Substitutions in a minibinder against a Clostridiaceae M15 metallopeptidase

The target is an M15 family metallopeptidase from a Clostridiaceae bacterium.

Target sequence: MNPDFDYEKVIVYVNIGLDLPFYTNINTITETNRIDVLVNKYNKLPDNFVPQLEQLPDLLCAPGMGNQYLRKEAKEAFEKMHYDAKTLGLNITAYGTYRSIELQHNIWNSKVQSGRTIADVDSLNSRGGHSEHHTGLAVDVIRNNYTVEDSAEFKWYKDNAHHYGFIIRYPNGKENITGYAYEPWHLRYLGPELATEVYNSGLTFEEYYAKMIVK

Starting binder sequence: MTFEEYEDFLLEEFKDVPLDTEEDMEELRKKLRFVYDNRKKLGVDFDIDELSEDKLNEIVRNVYYIVSGRDDP

Predicted structure:
């Protein structure tokens, strides 16, 4: 027995891919319809992937943002969370949901072409195929700036969203693992059981996936 | 639809966006030219007479994501 070796931490680190730069050694996802699908800077969706989407009712959408779409299970969960929060006087709306792979390619390209460094754009934006928004399981809520943290809505959903199957996907202080800056608005649907396990673990979804799901 | 018609429509939709300088407006117009030239590939092609208001708002939103500085992974 080698008791002085932290083998499990090294395995988790390597299984995430953190021994390699982001956007290298990329895995193309084959089981694209799993609720627990891991999409990130190491795991991309196939170029032709389109999920099966359902449209959110207008009342649940942020004003002026047009139609919003989620997969059926995520849509139903978001509806339940919205209406439960409403009984507390809170208004949790979707301002960003599904984005196609082709749209994301052009979003990313436009930002680099505007003169921002690739490193800056990558820290805040996915490359096409690498965004959770492609899955129909991600919803950006309320507004996409850090003032959302001052809202009564954020103060409630940061502690409660996991009961509805959602996690804050890109937490503060975990940028070296997720590859993205802190995003208090970005919720990922995992289903209530998995979301609760991830929430209680204090781990990122990358860490939880590498430790618990792959096994 | 001509580029001029496309651009005029989208600039009206974006009138409340804070484009406070001539450099911002010039950059927006360049981005709109790019979007127009690639509109079918980007899924943002439209004819005003042929789309519901909701589908048109969806397209406007998607153009806004491409041309704005707004970040979202």
């Amino acid at each position: 027995m080698n008791p002085d070796f932290d083998y499990e931490k090294v395995i988790v680190y390597v299984n995430i891919g953190l021994d390699l730069p982001f956007y290298t050694n990329i895995n193309t996802i084959t089981e694209t319809n799993r609720i627990d699908v891991l999409v990130n800077k190491y795991n991309k969706l196939p170029d032709n992937f389109v999920p099966q989407l359902e449209q959110l009712p207008d009342l649940l959408c942020a004003p002026g943002m047009g139609n919003q779409y989620l997969r059926k299970e995520a849509k139903e969960a978001f509806e339940k969370m919205h209406y439960d929060a409403k009984t507390l006087g809170l208004n949790i709306t979707a301002y960003g949901t599904y984005r196609s792979i082709e749209l994301q390619h052009n979003i990313w390209n436009s930002k680099v072409q505007s003169g921002r460094t690739i490193a800056d754009v990558d820290s805040l934006n996915s490359r096409g195929g690498h965004s959770e928004h492609h899955t129909g399981l991600a919803v950006d809520v309320i507004r996409n700036n850090y003032t959302v943290e001052d809202s009564a809505e954020f103060k409630w959903y940061k502690d409660n969203a996991h009961h509805y199957g959602f996690i804050i996907r890109y937490p503060n202080g975990k940028e070296n693992i997720t590859g993205y800056a802190y995003e208090p608005w970005h919720l990922r649907y995992l289903g209530p059981e998995l979301a609760t396990e991830v929430y209680n673990s204090g781990l990122t979804f990358e860490e939880y996936y590498a430790k618990m799901i792959v096994k | 639809m001509t580029f001029e018609e496309y651009e005029d429509f989208l600039l009206e939709e974006f009138k409340d966006v804070p484009l406070d300088t001539e450099e911002d407006m010039e950059e927006l117009r360049k981005k709109l030219r790019f979007v127009y030239d690639n509109r079918k590939k980007l899924g943002v092609d439209f004819d005003i007479d042929e789309l519901s208001e909701d589908k048109l708002n969806e397209i406007v939103r998607n153009v806004y994501y491409i041309v704005s500085g707004r970040d979202d992974p």

The effect of each substitution was inferred from a modelled interface, so structures and outcomes alike are computed rather than measured.

1. Predicted affinity following L42I/Y65H/I66V/D72F turned out lower than for the starting binder. These substitutions fell in the binder's second helix (42), third helix (65 and 66) and C-terminal tail (72). Neither sequence could be placed reliably on the target, so there were no contacts to explain the drop. The starting binder remained the best design so far.

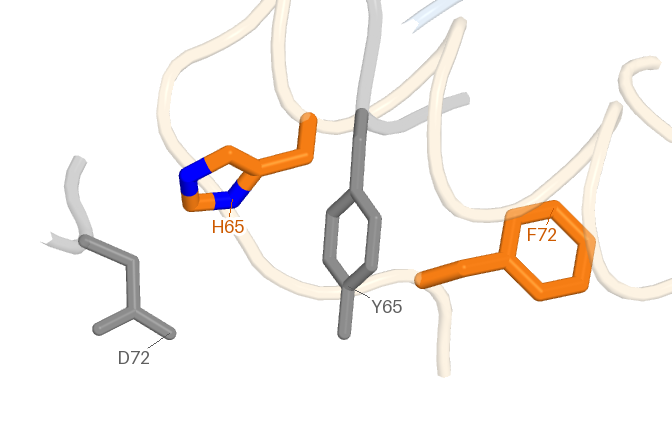
D72F and Y65H, with the old binder laid onto the new pose, old side chains in gray and new ones in orange; target residues, blue in these close-ups, are too distant to be drawn here. Each close-up shows one of several predicted models, with close polar atoms joined by dashes; the text follows the consensus of the predictions, so the two can differ.

2. The thing to know about I66M is that it greatly strengthened the predicted interaction with the target. The binder now settled into a definite position, with Met66 on its third helix lying against Asn106, Ile107 and Ser110 of a target helix and hydrogen bonding to Ser110 through its backbone. Isoleucine branches close to the backbone, whereas methionine is unbranched, longer and more flexible, which probably let it fit along this helical surface. This became the best design so far.

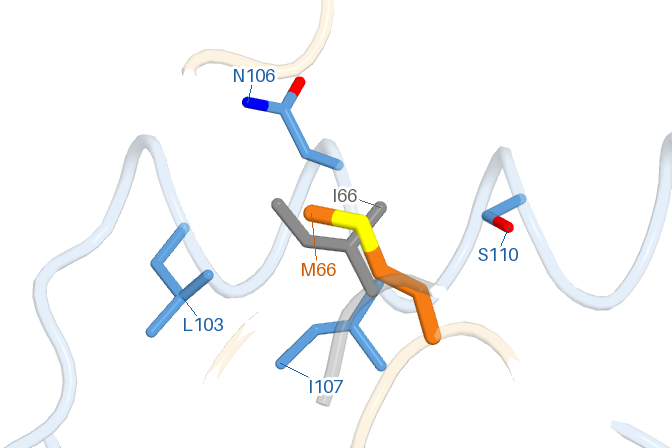
I66M beside target residues Leu103, Asn106, Ile107 and Ser110.

3. With F34T/Y65W, binding was expected to be much poorer than for the I66M design. Phe34, on the binder's second helix, had covered the target's Ser110, Gln113 and Ser114, while Tyr65 had rested against the target's Arg99 and Ile107. The variant had no dependable binding position. Threonine offers far less surface than a phenyl ring and tryptophan needs more room than tyrosine, so either could have been responsible. Neither was kept.

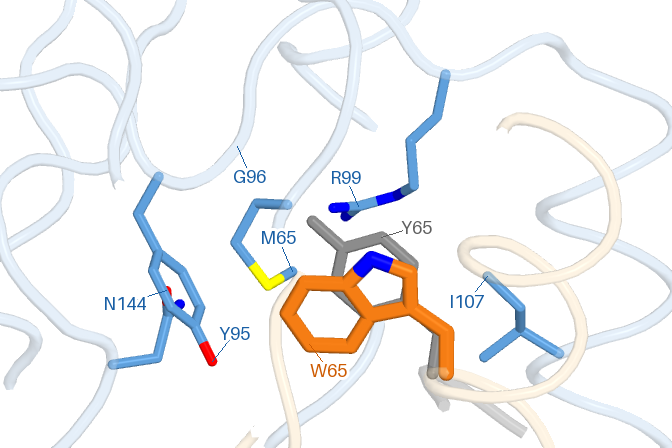
Y65W with nearby target residues including Met65, Tyr95, Arg99 and Ile107.

4. Computed affinity following D72W turned out far lower. In the best design so far, Asp72 in the binder's tail formed a salt bridge with the target's Arg99 and a backbone-to-backbone hydrogen bond with its Leu124, though it also sat near the target's acidic Asp140 and Glu183. With tryptophan there, the complex was no longer modelled convincingly. In this sequence, the tail seemingly depended on the salt bridge or could not make room for a large ring. Asp72 stayed.

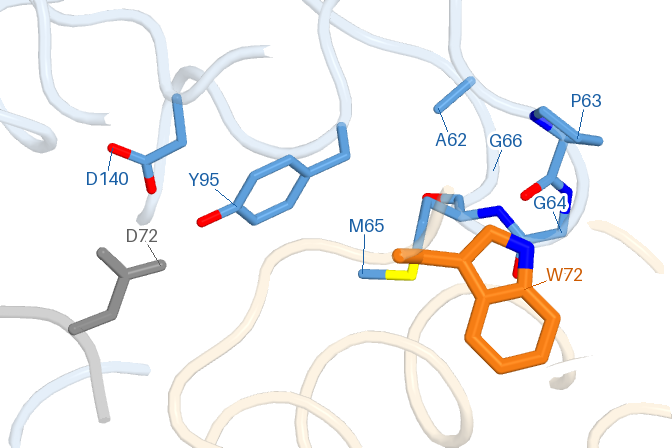
D72W, with the variant laid onto the earlier design's pose, near target residues Ala62 to Gly66, Tyr95 and Asp140.

5. P18M/F34M/D72Q/P73K sharply weakened the modelled interaction. Pro18, in a binder loop, had only grazed the target's Met65 and Asn144, but the other positions were more involved. The binder lost the ring of Phe34, the charge of Asp72 and its terminal Pro73, which had nestled against the target's Tyr170, Tyr180 and Glu183. Lysine would also have put a positive charge near the target's Arg99. No clear binding position survived, and the loss could not be assigned to any one substitution. All were dropped.

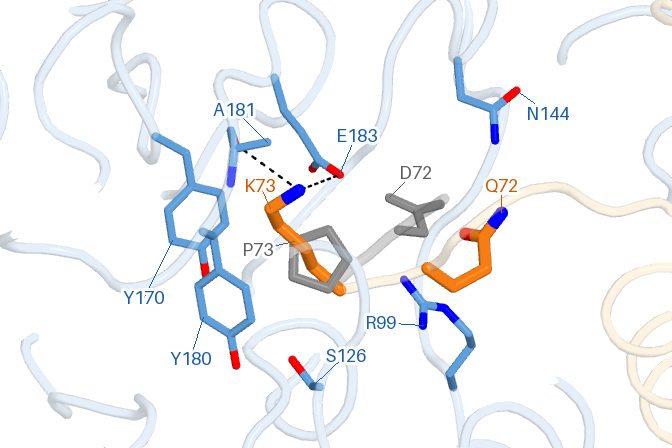
P73K and D72Q among target residues including Arg99, Tyr170, Tyr180 and Glu183.

6. When F34Y/D72W was made, the prediction was for much poorer binding. Tyrosine kept the ring that binder position 34 had laid against the target's Ser110, Gln113 and Ser114, adding only a hydroxyl, while tryptophan again removed the salt bridge to the target's Arg99. The binder could not be placed with any certainty. Since D72W alone had done the same, this said little about Tyr34. The I66M design remained the best so far.

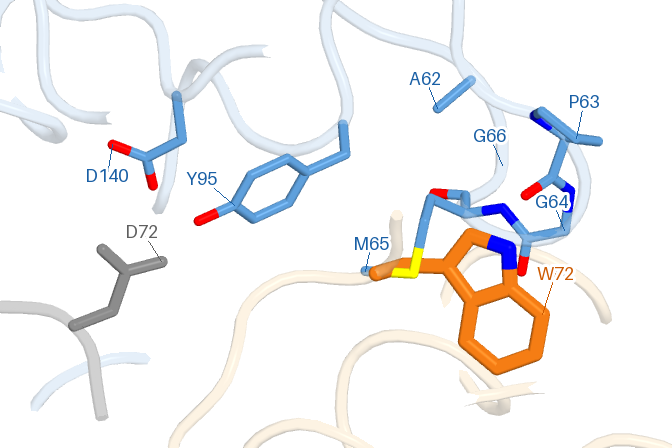
D72W in the double variant, laid onto the earlier design's pose, with target residues Ala62 to Gly66, Tyr95 and Asp140.

7. Predicted affinity following P73A turned out essentially unchanged. Like proline, alanine at the binder's C-terminus touched the target's Tyr170 and Tyr180 and made backbone hydrogen bonds to its Arg99 and Ser131. Its backbone also bonded to the target's Glu183 and Leu124. Alanine has an amide NH that proline lacks, and the extra hydrogen bonding may have offset the loss of the ring. The substitution was not adopted at this point.

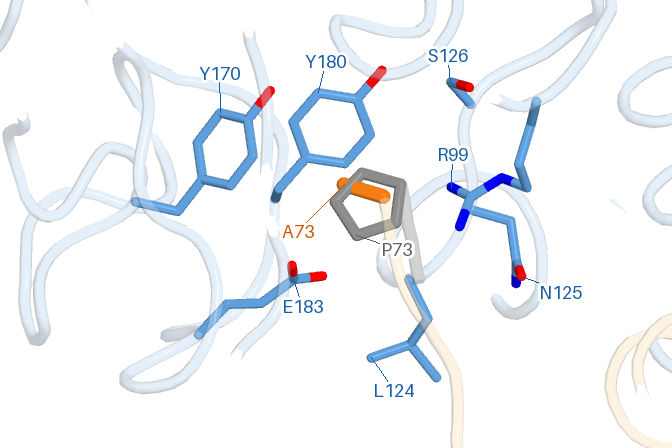
P73A surrounded by target residues including Arg99, Leu124, Tyr170, Tyr180 and Glu183.

8. R61Q/N62K/M66W/D71N left the computed interaction far weaker. On the binder's third helix, Arg61 had contacted the target's Met65 and the backbone of Asn67, Asn62 had touched its Leu103, and Met66 had fitted against the helix carrying Ile107. In the binder's tail, Asp71 had formed salt bridges with the target's Lys111 and Arg116. The variant found no reliable position. Neutralizing Asp71 and crowding position 66 with tryptophan were both plausible causes, but neither was tested alone, and the set was discarded.

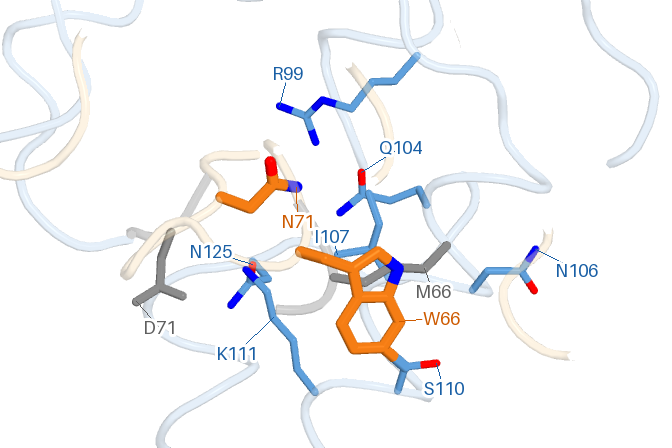
D71N and M66W with target residues including Asn106, Ile107, Ser110, Lys111 and Asn125.

9. With K31R/R61P/R70K/P73A, binding was expected to be better than for the I66M design. On the binder's second helix, Arg31 lay against the target's Ser114, which lysine had only brushed. Pro61 kept the contact with the target's Met65 but gave up the hydrogen bond to Asn67. Lys70 preserved a backbone bond to the target's Lys111 and contact with Asn144, though not Asn145, and Ala73 bonded through its backbone to the target's Leu124, Ser126, Ser131 and Glu183. Elsewhere, binder Asn57 reached the target's Gly66, Asp71 bonded to its Asn144, and Asp72 now bonded to its Tyr95 and no longer paired with Arg99. The tail had apparently resettled. P73A alone had been neutral, so the gain presumably needed at least one of the other substitutions. All four were carried forward in the new best design so far.

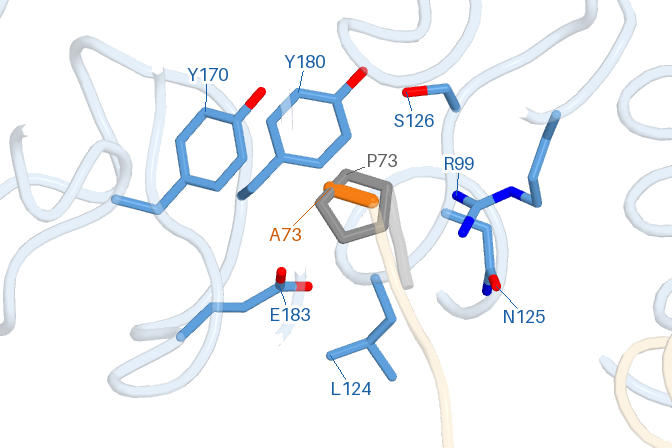
P73A in the combined design, beside target residues including Arg99, Leu124, Ser126, Tyr180 and Glu183.

10. Modelled affinity following L42E/N62F/M66E/K70Y turned out much lower. Binder Leu42 had contacted the target's Asn106, but glutamate found no steady partner. Glu66 hydrogen bonded to the target's Ser110 yet lost Ile107, whose hydrocarbon side chain is a poor match for a carboxylate. Phe62 left the target's Leu103 for the patch that Met66 had occupied, and Tyr70 touched the target's Asn145 in place of Asn144. The whole binder shifted, gaining contacts with the target's Pro63 and Gly64 while Phe34 and Val17 lost theirs. Charging two hydrophobic positions was a likely contributor, and none of the substitutions was kept.

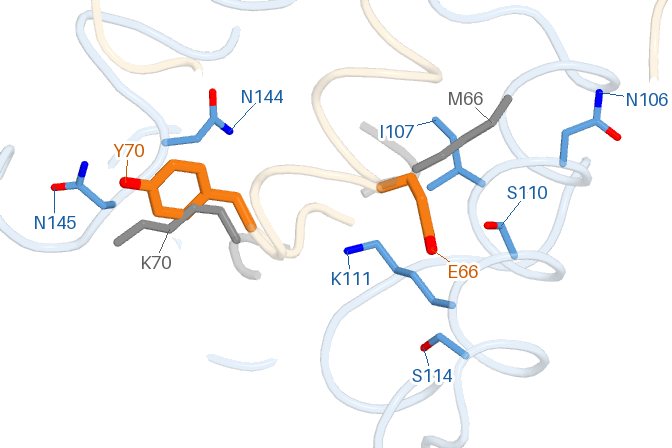
M66E and K70Y with target residues including Ile107, Ser110, Lys111, Asn144 and Asn145.

11. L42K on its own weakened the predicted interaction. Leucine on the binder's second helix had packed against the target's Asn106 and hydrogen bonded to it through the backbone, whereas lysine made no lasting contact. Binder Phe34 also came away from the target's Ser110 and Gln113, and Val17 from its Met65, despite new contacts from binder Asn57 and Val60 to the target's Met65 to Asn67 loop. Both charges had now lost the Asn106 contact, suggesting that leucine helped seat this helix. Leu42 stayed.

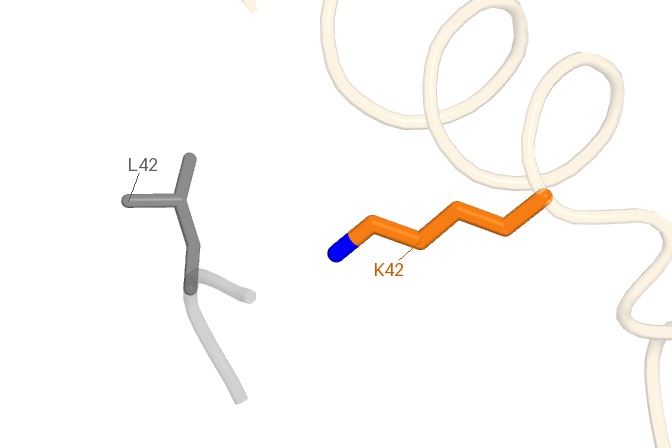
L42K, with the old binder laid onto the new pose and no target residue near enough to be drawn.

12. When P18D/S68W was made, binding was predicted to be far poorer. Both positions lie in binder loops. Pro18 had rested on the target's Ala62, while aspartate merely skimmed Asn145. Ser68 had been just within reach of the target's Lys111, and tryptophan made no consistent contact despite its size. Further away, binder Phe34 and Leu42 lost their hold on the target helix. Altered loop shapes may have moved the binder, but the local contacts did not account for so large a drop. The pair was dropped.

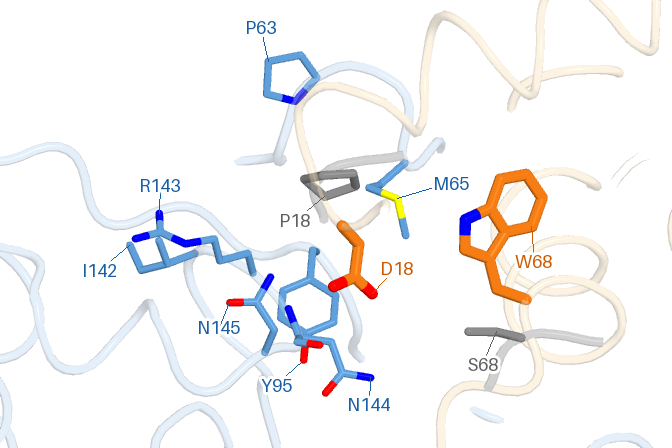
P18D and S68W with target residues including Pro63, Met65, Arg143, Asn144 and Asn145.

13. Computed affinity following P18E/E22D/F34L/Y64W turned out far lower. Binder Glu18 lost the contact with the target's Ala62, and Leu34 did not maintain the phenyl ring's contacts with the target's Ser110 and Gln113. Loop position 22 had no steady partner before or after, and Trp64 lay on the target's Met65 as tyrosine had. Binder Val17 and Leu42 also disengaged, while Met25 gained contacts with the target's Gly64 and Met65. The substitutions at 18 and 34 were the likelier causes, though neither was isolated. The ninth design remained the best so far.

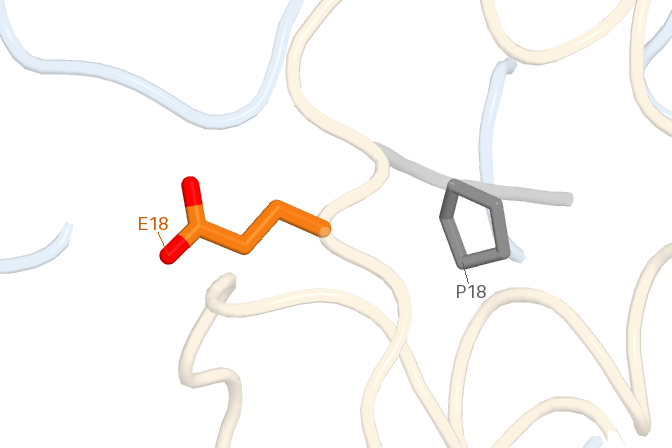
P18E, with the old binder laid onto the new pose and no target residue within drawing distance.

14. F34Y/D72W, now made on top of the ninth design, strengthened the predicted interaction. Binder Tyr34 kept the contacts with the target's Ser110 and Gln113. Asp72 had been hydrogen bonding to the target's Tyr95, Asn144 and Trp185, still close to its acidic Asp140 and Glu183. Trp72 instead packed against the target's Ile107 and Asn144, with backbone bonds to Gln104, Asn125 and Ser126. Binder Tyr65 gained contact with the target's Leu103, and both it and Ser68 made backbone bonds to Lys111, although Asp71 lost its salt bridge there and Leu42 and Ala73 each gave up a hydrogen bond.

The same pair had been very costly in the sixth design, so the intervening K31R/R61P/R70K/P73A changed its effect. Plausibly, once Asp72 was no longer paired with the target's Arg99, replacing it cost less and relieved charge repulsion, and the resettled tail had room for the ring. The two substitutions were not separated here, and both entered the new best design so far.

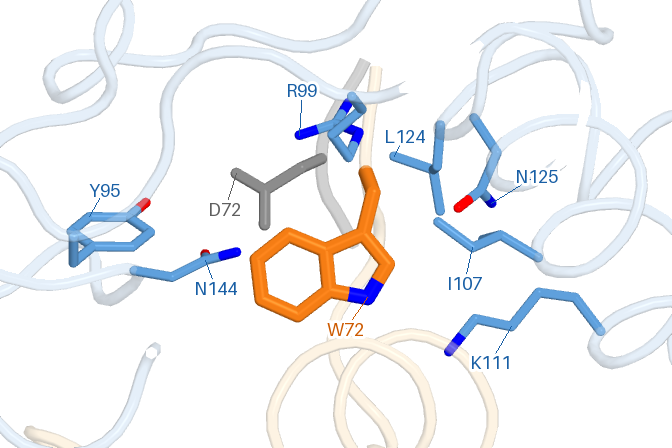
D72W among target residues including Tyr95, Arg99, Ile107, Asn125 and Asn144.

15. With L19V, binding was expected to be comparable. Leu19, in a binder loop, had no regular partner on the target, and valine only just reached the target's Asn144, while binder Val17 lost its contact with Gly64. A modest hydrophobic swap at the edge of the interface seemed to matter little, and it was not kept.

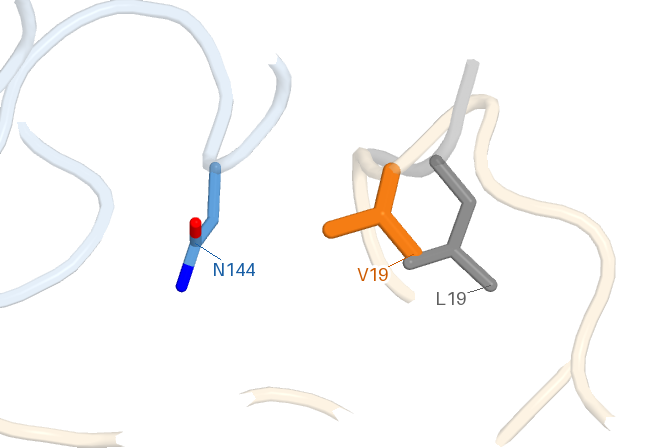
L19V next to target residue Asn144.

The fourteenth design was the best overall. It carried K31R/F34Y/R61P/I66M/R70K/D72W/P73A and had a confidently modelled interface, with predicted binding far better than at the start.

Final binder sequence: MTFEEYEDFLLEEFKDVPLDTEEDMEELRKRLRYVYDNRKKLGVDFDIDELSEDKLNEIVPNVYYMVSGKDWA

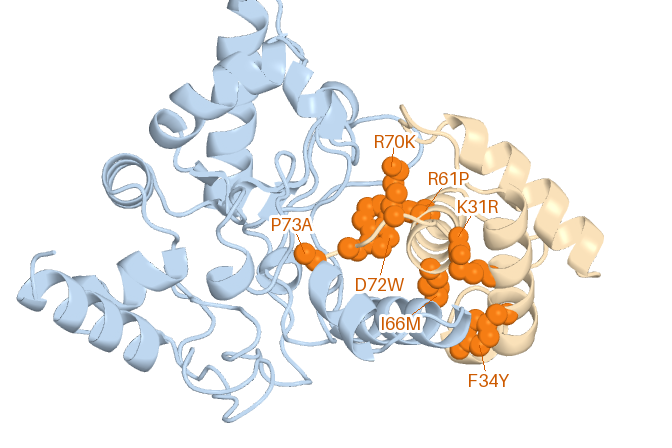
The whole final complex, with the target in pale blue, the binder in pale orange and side chains that differ from the start as orange spheres.

The predictions favor a binder that covers the target helix from Leu103 to Ser114 with mostly uncharged side chains. The clearest preference is for flexible, hydrophobic Met66 against the target's Asn106, Ile107 and Ser110. Around it, the models favor Leu42 at the target's Asn106, a phenylalanine or tyrosine at binder position 34 over Ser110 and Gln113, and Tyr65 reaching the target's Met65, Arg99, Leu103 and Ile107. Binder Val17, Pro61 and Tyr64 add packing around the target's Met65, and Asp20 pairs with its Arg143.

The binder's tail carries the rest, largely through backbone hydrogen bonds. Here the predictions favor acidic Asp71 near the target's Arg116, a compact terminal residue against its Tyr180, and Trp72 against its Ile107 and Asn144, although tryptophan was favored only alongside Tyr34 and after K31R/R61P/R70K/P73A. They argue against charge at binder position 42. Less firmly, since these substitutions came only in combinations, they also argue against charge or extra bulk at 66, losing the ring at 34, and replacing Pro18.